# Side-chain swaps in a minibinder against a uracil-DNA glycosylase-like protein

A surface that mixes oily side chains with charged ones poses a double problem: a binder must cover the nonpolar atoms while leaving each charge a partner or access to water. The site studied here, on a uracil-DNA glycosylase-like domain-containing protein, is such a surface, built from helices and adjoining loops. The binder has 65 residues. All structures and binding outcomes below are computed predictions, and none comes from an assay.

Target sequence: MKHHTFVCGSSKSKEQDAYYIYHNNRFWGTLRDAGITDEQIAPEDYRQLGKEYGIYLTEIVDPEEFRVAKDSDIEAHQVLSGLESLMDRIDAHNPNRIAFVGKNAATWYYRYINDREITHSQASGHKTDRRNIEGLKLDWNHKGLDHYLLSNTHRHWDRETWIEFWERCSDGVEKFRRNQPS

Starting binder: MNMDSDEDEYKFFQAAAEILGKRYEKRFGIPYPIPEFKKLSTASLKRTVRTLKEIFEKNGLDPRR

Folding the sequences together gives this model.
Amino acid sequence: MKHHTFVCGSSKSKEQDAYYIYHNNRFWGTLRDAGITDEQIAPEDYRQLGKEYGIYLTEIVDPEEFRVAKDSDIEAHQVLSGLESLMDRIDAHNPNRIAFVGKNAATWYYRYINDREITHSQASGHKTDRRNIEGLKLDWNHKGLDHYLLSNTHRHWDRETWIEFWERCSDGVEKFRRNQPS
Amino acid sequence: MNMDSDEDEYKFFQAAAEILGKRYEKRFGIPYPIPEFKKLSTASLKRTVRTLKEIFEKNGLDPRR
Repeated sequence: MKHHTFVCGSSKSKEQDAYYIYHNNRFWGTLRDAGITDEQIAPEDYRQLGKEYGIYLTEIVDPEEFRVAKDSDIEAHQVLSGLESLMDRIDAHNPNRIAFVGKNAATWYYRYINDREITHSQASGHKTDRRNIEGLKLDWNHKGLDHYLLSNTHRHWDRETWIEFWERCSDGVEKFRRNQPS
Repeated sequence: MNMDSDEDEYKFFQAAAEILGKRYEKRFGIPYPIPEFKKLSTASLKRTVRTLKEIFEKNGLDPRR
């Protein structure tokens, strides 16, 4: 089954095969609260989200290449390699939408896709300045995707933004579950 | 990598231009004609990356390969 939604962080430098595992992380609860999942899924069971709901959790920087705790230690060639791999996965799954968890992931993606000459109408709004990447829906035109920015799950948890995003996914989740092979 | 750093943006586009240049040489058998200079601006590197991607696409080739 092809995933309709990608949720993409900047990196996964943790050694555990799980997502959003910290005790103060509310990621999994918001999925249940928004009605996406019937029960709260354990972080170690994240594959269920892809398999049963069509929501793929991933990252730009491949955890198999290095183990770093923070984005400031990541090198440009690692980011580039990860973005090329992400594009391959997008091509293979052809999702409807991608959501970036935090501004680092969104900034990296934007730099990769926005290497074209900027039109006069885009000059003030298409700087790679991190301050210009804001709001839930990102007005970016790439591969027919809808692009979203979600809050980081650690420092600036924004429950309302995450619930709104999950609500935008609900039709895709319903169609995915209805169309699953038995 | 600090996404607000001009140096980090420069490094990103320098890495992208270098790898696309290597892929160009592999595909076409000659080095990509980049003028010899020690410091390209970020804008020049972005134009180089864009040009290389367009060359690959025009020839039906995947710039990621």

Each mutant is made from the best design so far, called the current lead, and is compared with it.

## 1. Binder positions 46, 54 and 57

With leucine in place of Lys46, isoleucine in place of Glu54 and glutamine in place of Glu57, the mutant should bind less tightly than the current lead. All three sit in binder helix 3. Glu57 forms a salt bridge with target Arg116, Lys46 grazes target Asn114, and Glu54 has no stable partner. The mutant cannot be placed reliably on the target. Losing the salt bridge may contribute, but the swaps cannot be judged separately.

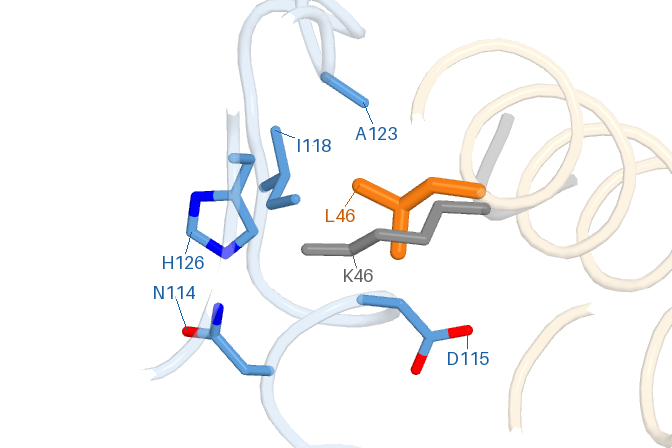
Leucine in place of binder Lys46 near target Asn114 and Asp115, with the old side chain gray, the new one orange and target residues blue. Dashes in these pictures mark polar contacts in a single prediction; the description keeps to bonds found in a majority of the models.

## 2. Binder positions 4, 11 and 64

Asparagine in place of Asp4, arginine in place of Lys11 and lysine in place of Arg64 together seem strongly unfavorable to predicted binding. Asp4 and Lys11 only brush the target. Arg64, in the binder's tail, lies against target Glu84 and Met87 and pairs with Asp88 and Asp91. No dependable complex emerges for the mutant. Lysine keeps the charge but lacks the broad guanidinium group that can span two carboxylates, a plausible though unisolated cause.

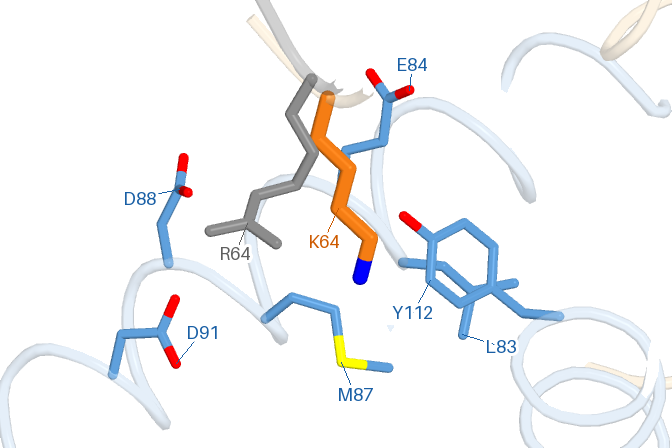
Lysine in place of binder Arg64, overlaid on the earlier pose beside target Glu84, Met87, Asp88 and Asp91.

## 3. Binder position 9

Given tryptophan in place of Glu9, the binder is predicted to bind far less readily. Glu9, in helix 1, rests against target Arg111, putting a negative charge near a positive one. The indole ring removes that charge and adds bulk, and either change could explain why the mutant's position on the target becomes uncertain.

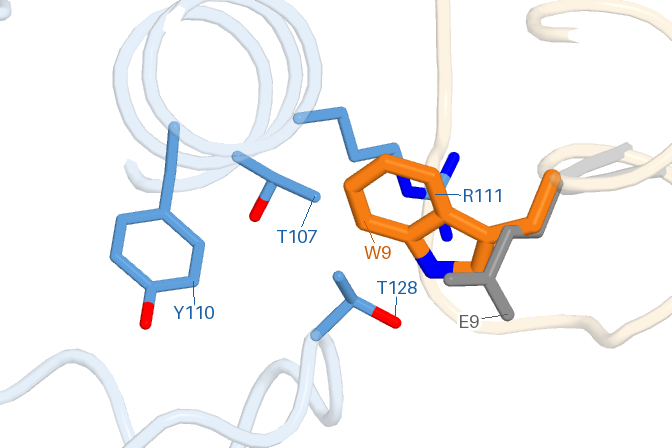
Tryptophan in place of binder Glu9, overlaid on the earlier pose near target Thr107, Tyr110 and Arg111.

## 4. Binder position 1

With tyrosine in place of Met1, predicted binding deteriorates sharply. This terminal loop residue touches target Ala76 and makes backbone-to-backbone hydrogen bonds with Asp71, Ser72 and Ile74. Tyrosine could in principle make the same bonds, yet the mutant has no convincing binding mode. Perhaps a rigid ring cannot settle where the flexible methionine does.

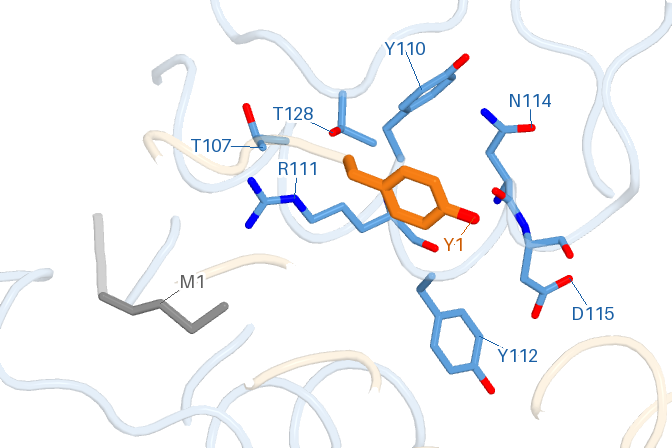
Tyrosine in place of binder Met1, overlaid on the earlier pose with target Thr107, Arg111 and Tyr112.

## 5. Binder position 12

Should the binder carry lysine in place of Phe12, its predicted affinity falls steeply. From helix 1, Phe12 nestles among target Val79, Leu80, Leu83, Arg111 and Tyr112. Lysine would bring a positive charge into this largely nonpolar patch, next to an arginine, which probably explains why no reliable complex is found.

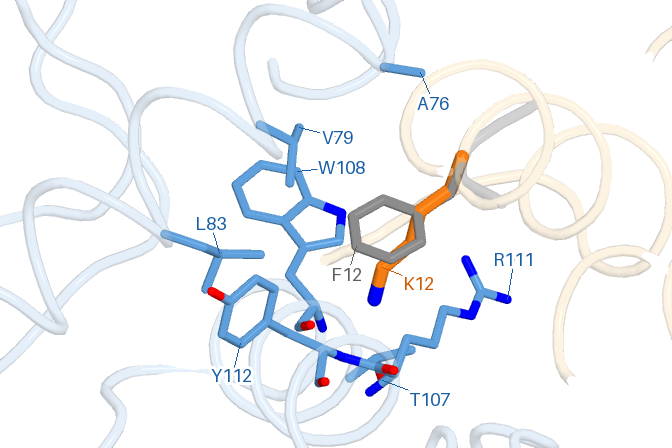
Lysine in place of binder Phe12, overlaid on the earlier pose among target Val79, Leu83, Arg111 and Tyr112.

## 6. Binder position 57

If the binder is given glycine in place of Glu57, it will likely bind much worse. Glycine cannot make the salt bridge to target Arg116, and its flexibility tends to weaken helices. The mutant is not placed with any certainty, so the two effects cannot be separated. The starting design remains the current lead.

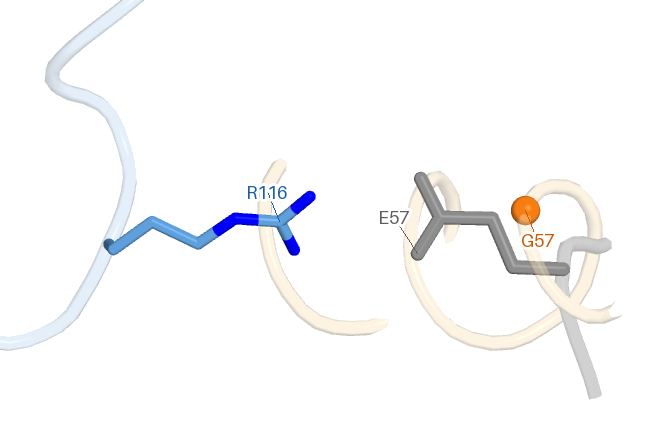
Glycine in place of binder Glu57, overlaid on the earlier pose opposite target Arg116.

## 7. Binder position 16

The mutant with tyrosine in place of Ala16 should bind far more tightly than the current lead. Position 16 lies one helical turn beyond Phe12. Alanine touches only target Leu80, whereas tyrosine also reaches Tyr112, apparently extending the nonpolar core of the interface. Binder Val49 and Lys53 stop packing against target Asp115, a loss the ring seems to outweigh. This mutant becomes the current lead.

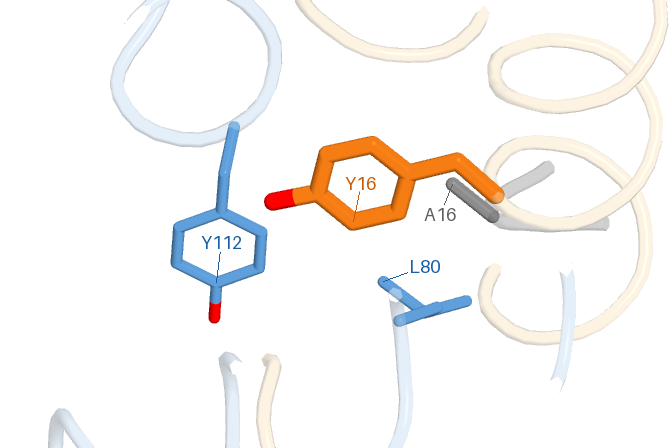
Tyrosine in place of binder Ala16, with target Leu80 and Tyr112.

## 8. Binder positions 11, 12 and 57

It seems that arginine in place of Lys11, asparagine in place of Phe12 and glutamine in place of Glu57 are jointly very unfavorable to modelled binding. Lys11 only skims target Ala76, and Glu57 no longer has a lasting contact in the current lead. The mutant has no well-defined placement. Suspicion falls on position 12, where a small polar amide would leave the nonpolar patch poorly covered, although that swap is not tested alone.

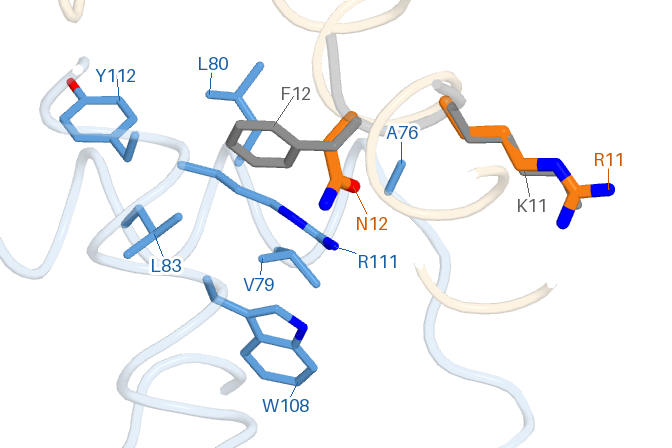
Asparagine in place of binder Phe12 and arginine in place of Lys11, overlaid on the earlier pose near target Ala76, Leu80 and Tyr112.

## 9. Binder positions 6, 8 and 12

Carrying histidine in place of Asp6 and tryptophan in place of both Asp8 and Phe12, the binder is expected to bind much less readily. The aspartates make only glancing contacts, whereas His6 meets target His120, and Trp8 meets Glu75, Ala76, Val79 and Trp108.

However, the binder shifts. Trp12 touches target Ala76, Val79 and Leu80 but misses Leu83, Arg111 and Tyr112, and binder Met1 loses its backbone bonds to target Asp71 and Ile74. The added bulk seems to buy peripheral contacts at the expense of central ones.

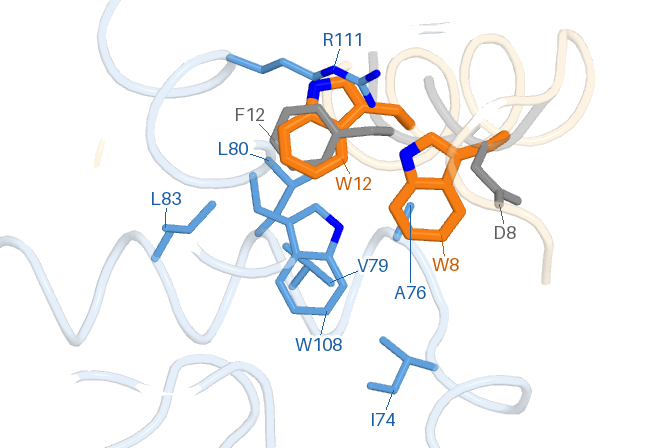
Tryptophan in place of binder Phe12 and Asp8, with target Ala76, Val79, Leu80 and Trp108.

## 10. Binder positions 6 and 57

With proline in place of Asp6 and aspartate in place of Glu57, predicted binding improves. Asp6 only brushes target Thr128, and neither new residue holds a contact. Elsewhere, binder Met1 gains packing against target Trp108. Proline is often accommodated at the start of a helix and might steady the neighboring loop, but the contacts credit neither swap individually. Both pass into the current lead.

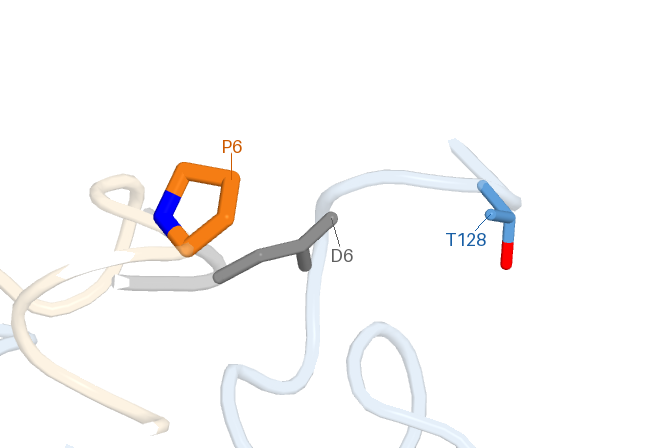
Proline in place of binder Asp6, with target Thr128.

## 11. Binder positions 16 and 53

Should the binder carry glutamate in place of Tyr16 and arginine in place of Lys53, its computed affinity drops greatly. In the current lead, both original residues hydrogen-bond to the backbone of target Tyr112, and Tyr16 also lies against Leu80 and Tyr112. The mutant yields no trustworthy complex. A carboxylate is a poor substitute for a ring on nonpolar surface, though the arginine may share responsibility.

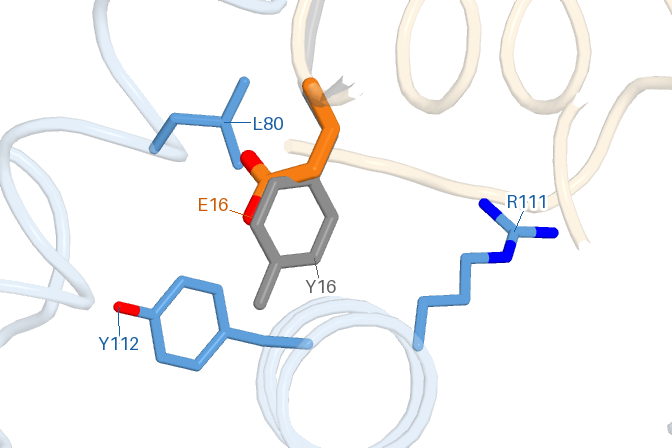
Glutamate in place of binder Tyr16, overlaid on the earlier pose near target Leu80, Arg111 and Tyr112.

## 12. Binder position 23

If given proline in place of Arg23, the binder will likely bind far worse. Arg23 forms a salt bridge with target Glu84. Proline removes the charge and, this deep into helix 1, would interrupt the backbone hydrogen bonding. Either could account for the lack of a reliable placement.

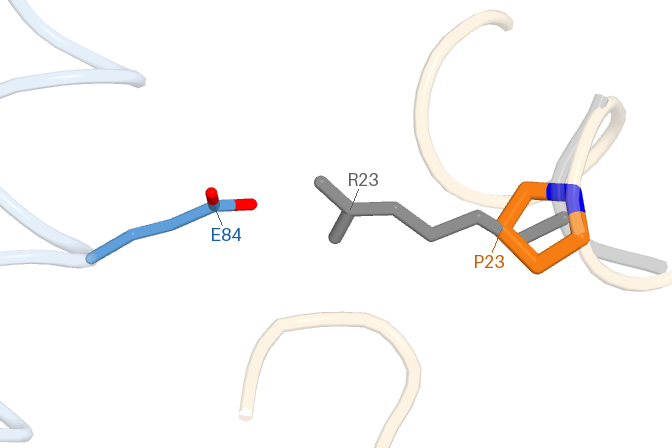
Proline in place of binder Arg23, overlaid on the earlier pose opposite target Glu84.

## 13. Binder position 9

The mutant with phenylalanine in place of Glu9 should bind far less tightly than the current lead. Glu9 still leans on target Arg111, and with the ring there the complex is again unresolved. Aromatic rings can stack on arginine, but the results with phenylalanine and tryptophan suggest that this spot prefers a slender, acidic side chain.

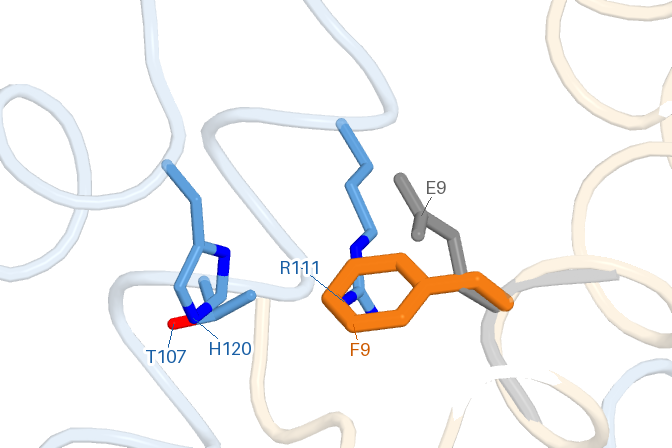
Phenylalanine in place of binder Glu9, overlaid on the earlier pose near target Thr107, Arg111 and His120.

## 14. Binder position 12

Lysine in place of Phe12, when placed in the current lead, seems highly unfavorable to predicted binding. Phe12 still covers the patch around target Leu80 and Tyr112, and the mutant again lacks a credible binding mode. The neighboring binder Tyr16 apparently cannot compensate for a charge at the heart of the interface.

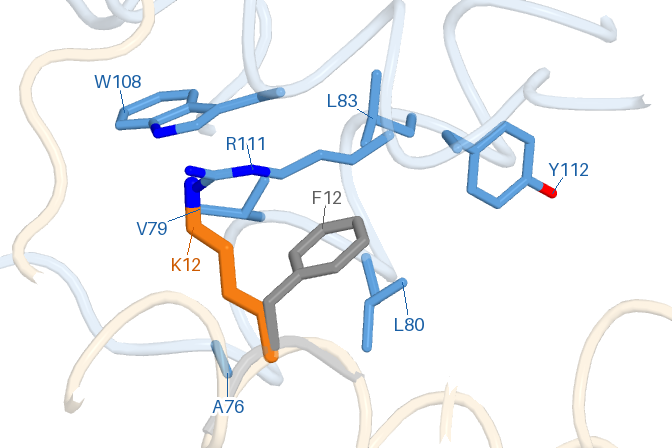
Lysine in place of binder Phe12, overlaid on the earlier pose among target Val79, Leu80, Leu83 and Tyr112.

## 15. Binder positions 12, 16 and 65

With tryptophan in place of Phe12, valine in place of Tyr16 and lysine in place of Arg65, the binder is predicted to bind far less readily, and its placement is uncertain. Tryptophan may crowd the space that phenylalanine fills. Valine is short and has no side-chain group to bond with the backbone of target Tyr112. Lysine might retain the salt bridge from position 65 to target Asp88, but no single cause is isolated.

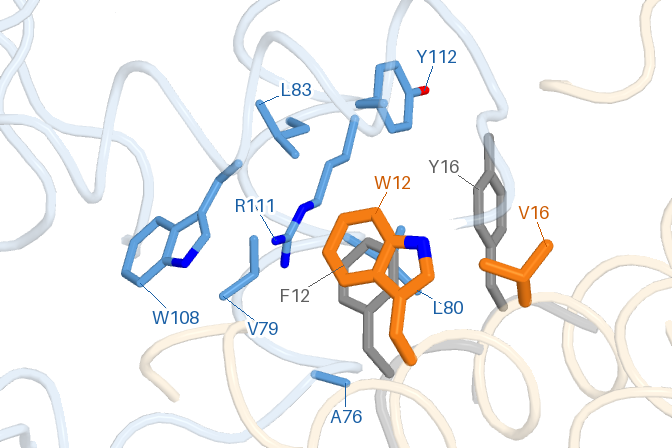
Tryptophan in place of binder Phe12 and valine in place of Tyr16, with target Val79, Leu80, Leu83 and Tyr112.

## 16. Binder positions 3, 22 and 25

With proline in place of Met3, arginine in place of Lys22 and glutamine in place of Glu25, predicted binding improves. Positions 22 and 25, in helix 1, have no persistent contact before or after. In the opening loop, Pro3 keeps the packing on target Asn104 and Thr107 and the backbone hydrogen bond to Arg111. It trades Lys103 for Trp108 and gives up a backbone bond to Asn104.

Binder Glu9 gains a salt bridge with target Arg111, and Phe12 reaches Trp108. Binder Met1 adds target Glu75 but loses its bond to Asp71. A stiffer loop could explain these adjustments, though proline is not tested alone. All three swaps are kept.

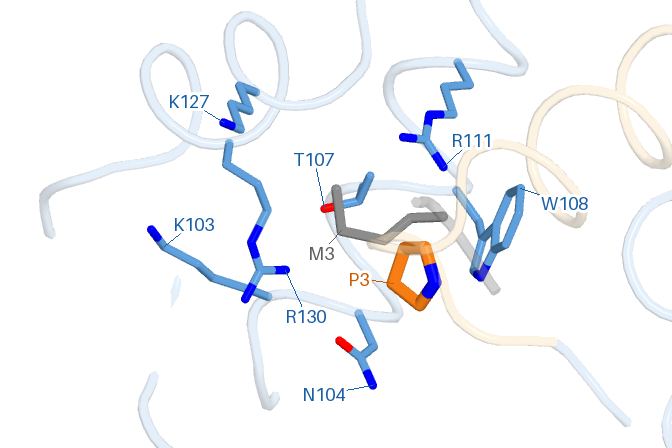
Proline in place of binder Met3, with target Asn104, Thr107, Trp108 and Arg111.

## What the target asks of a binder

Mutant 16 is the best design overall, with a confidently modelled interface and far better predicted binding than the start. It carries the new residues Pro3, Pro6, Tyr16, Arg22, Gln25 and Asp57.

Final binder: MNPDSPEDEYKFFQAYAEILGRRYQKRFGIPYPIPEFKKLSTASLKRTVRTLKEIFDKNGLDPRR

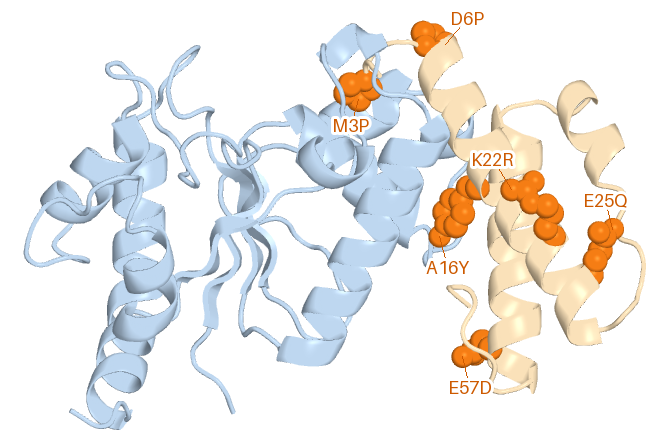
The final complex, with the target pale blue, the binder pale orange and side chains that differ from the start as orange spheres.

The predictions favor an aromatic pair on binder helix 1: phenylalanine at 12, against target Val79, Leu80, Leu83, Trp108, Arg111 and Tyr112, and tyrosine at 16, covering Leu80 and bonding to the Tyr112 backbone. In the opening loop, they favor flexible methionine at 1 and accommodate compact proline at 3, both touching target Trp108.

Around this core, the favored design matches charges. Binder Asp4 pairs with target Arg130, Glu9 with Arg111, Arg23 with Glu84, Lys53 with Asp115, and Arg64 with Asp88 and Asp91. Several of these pairs are never probed alone, so their individual worth is uncertain.

The predictions argue against lysine at 12, aromatic rings at 9, tyrosine at 1, proline at 23 and, at least in the starting design, glycine at 57. Combined swaps also caution against asparagine or tryptophan at 12, and against giving up the ring at 16.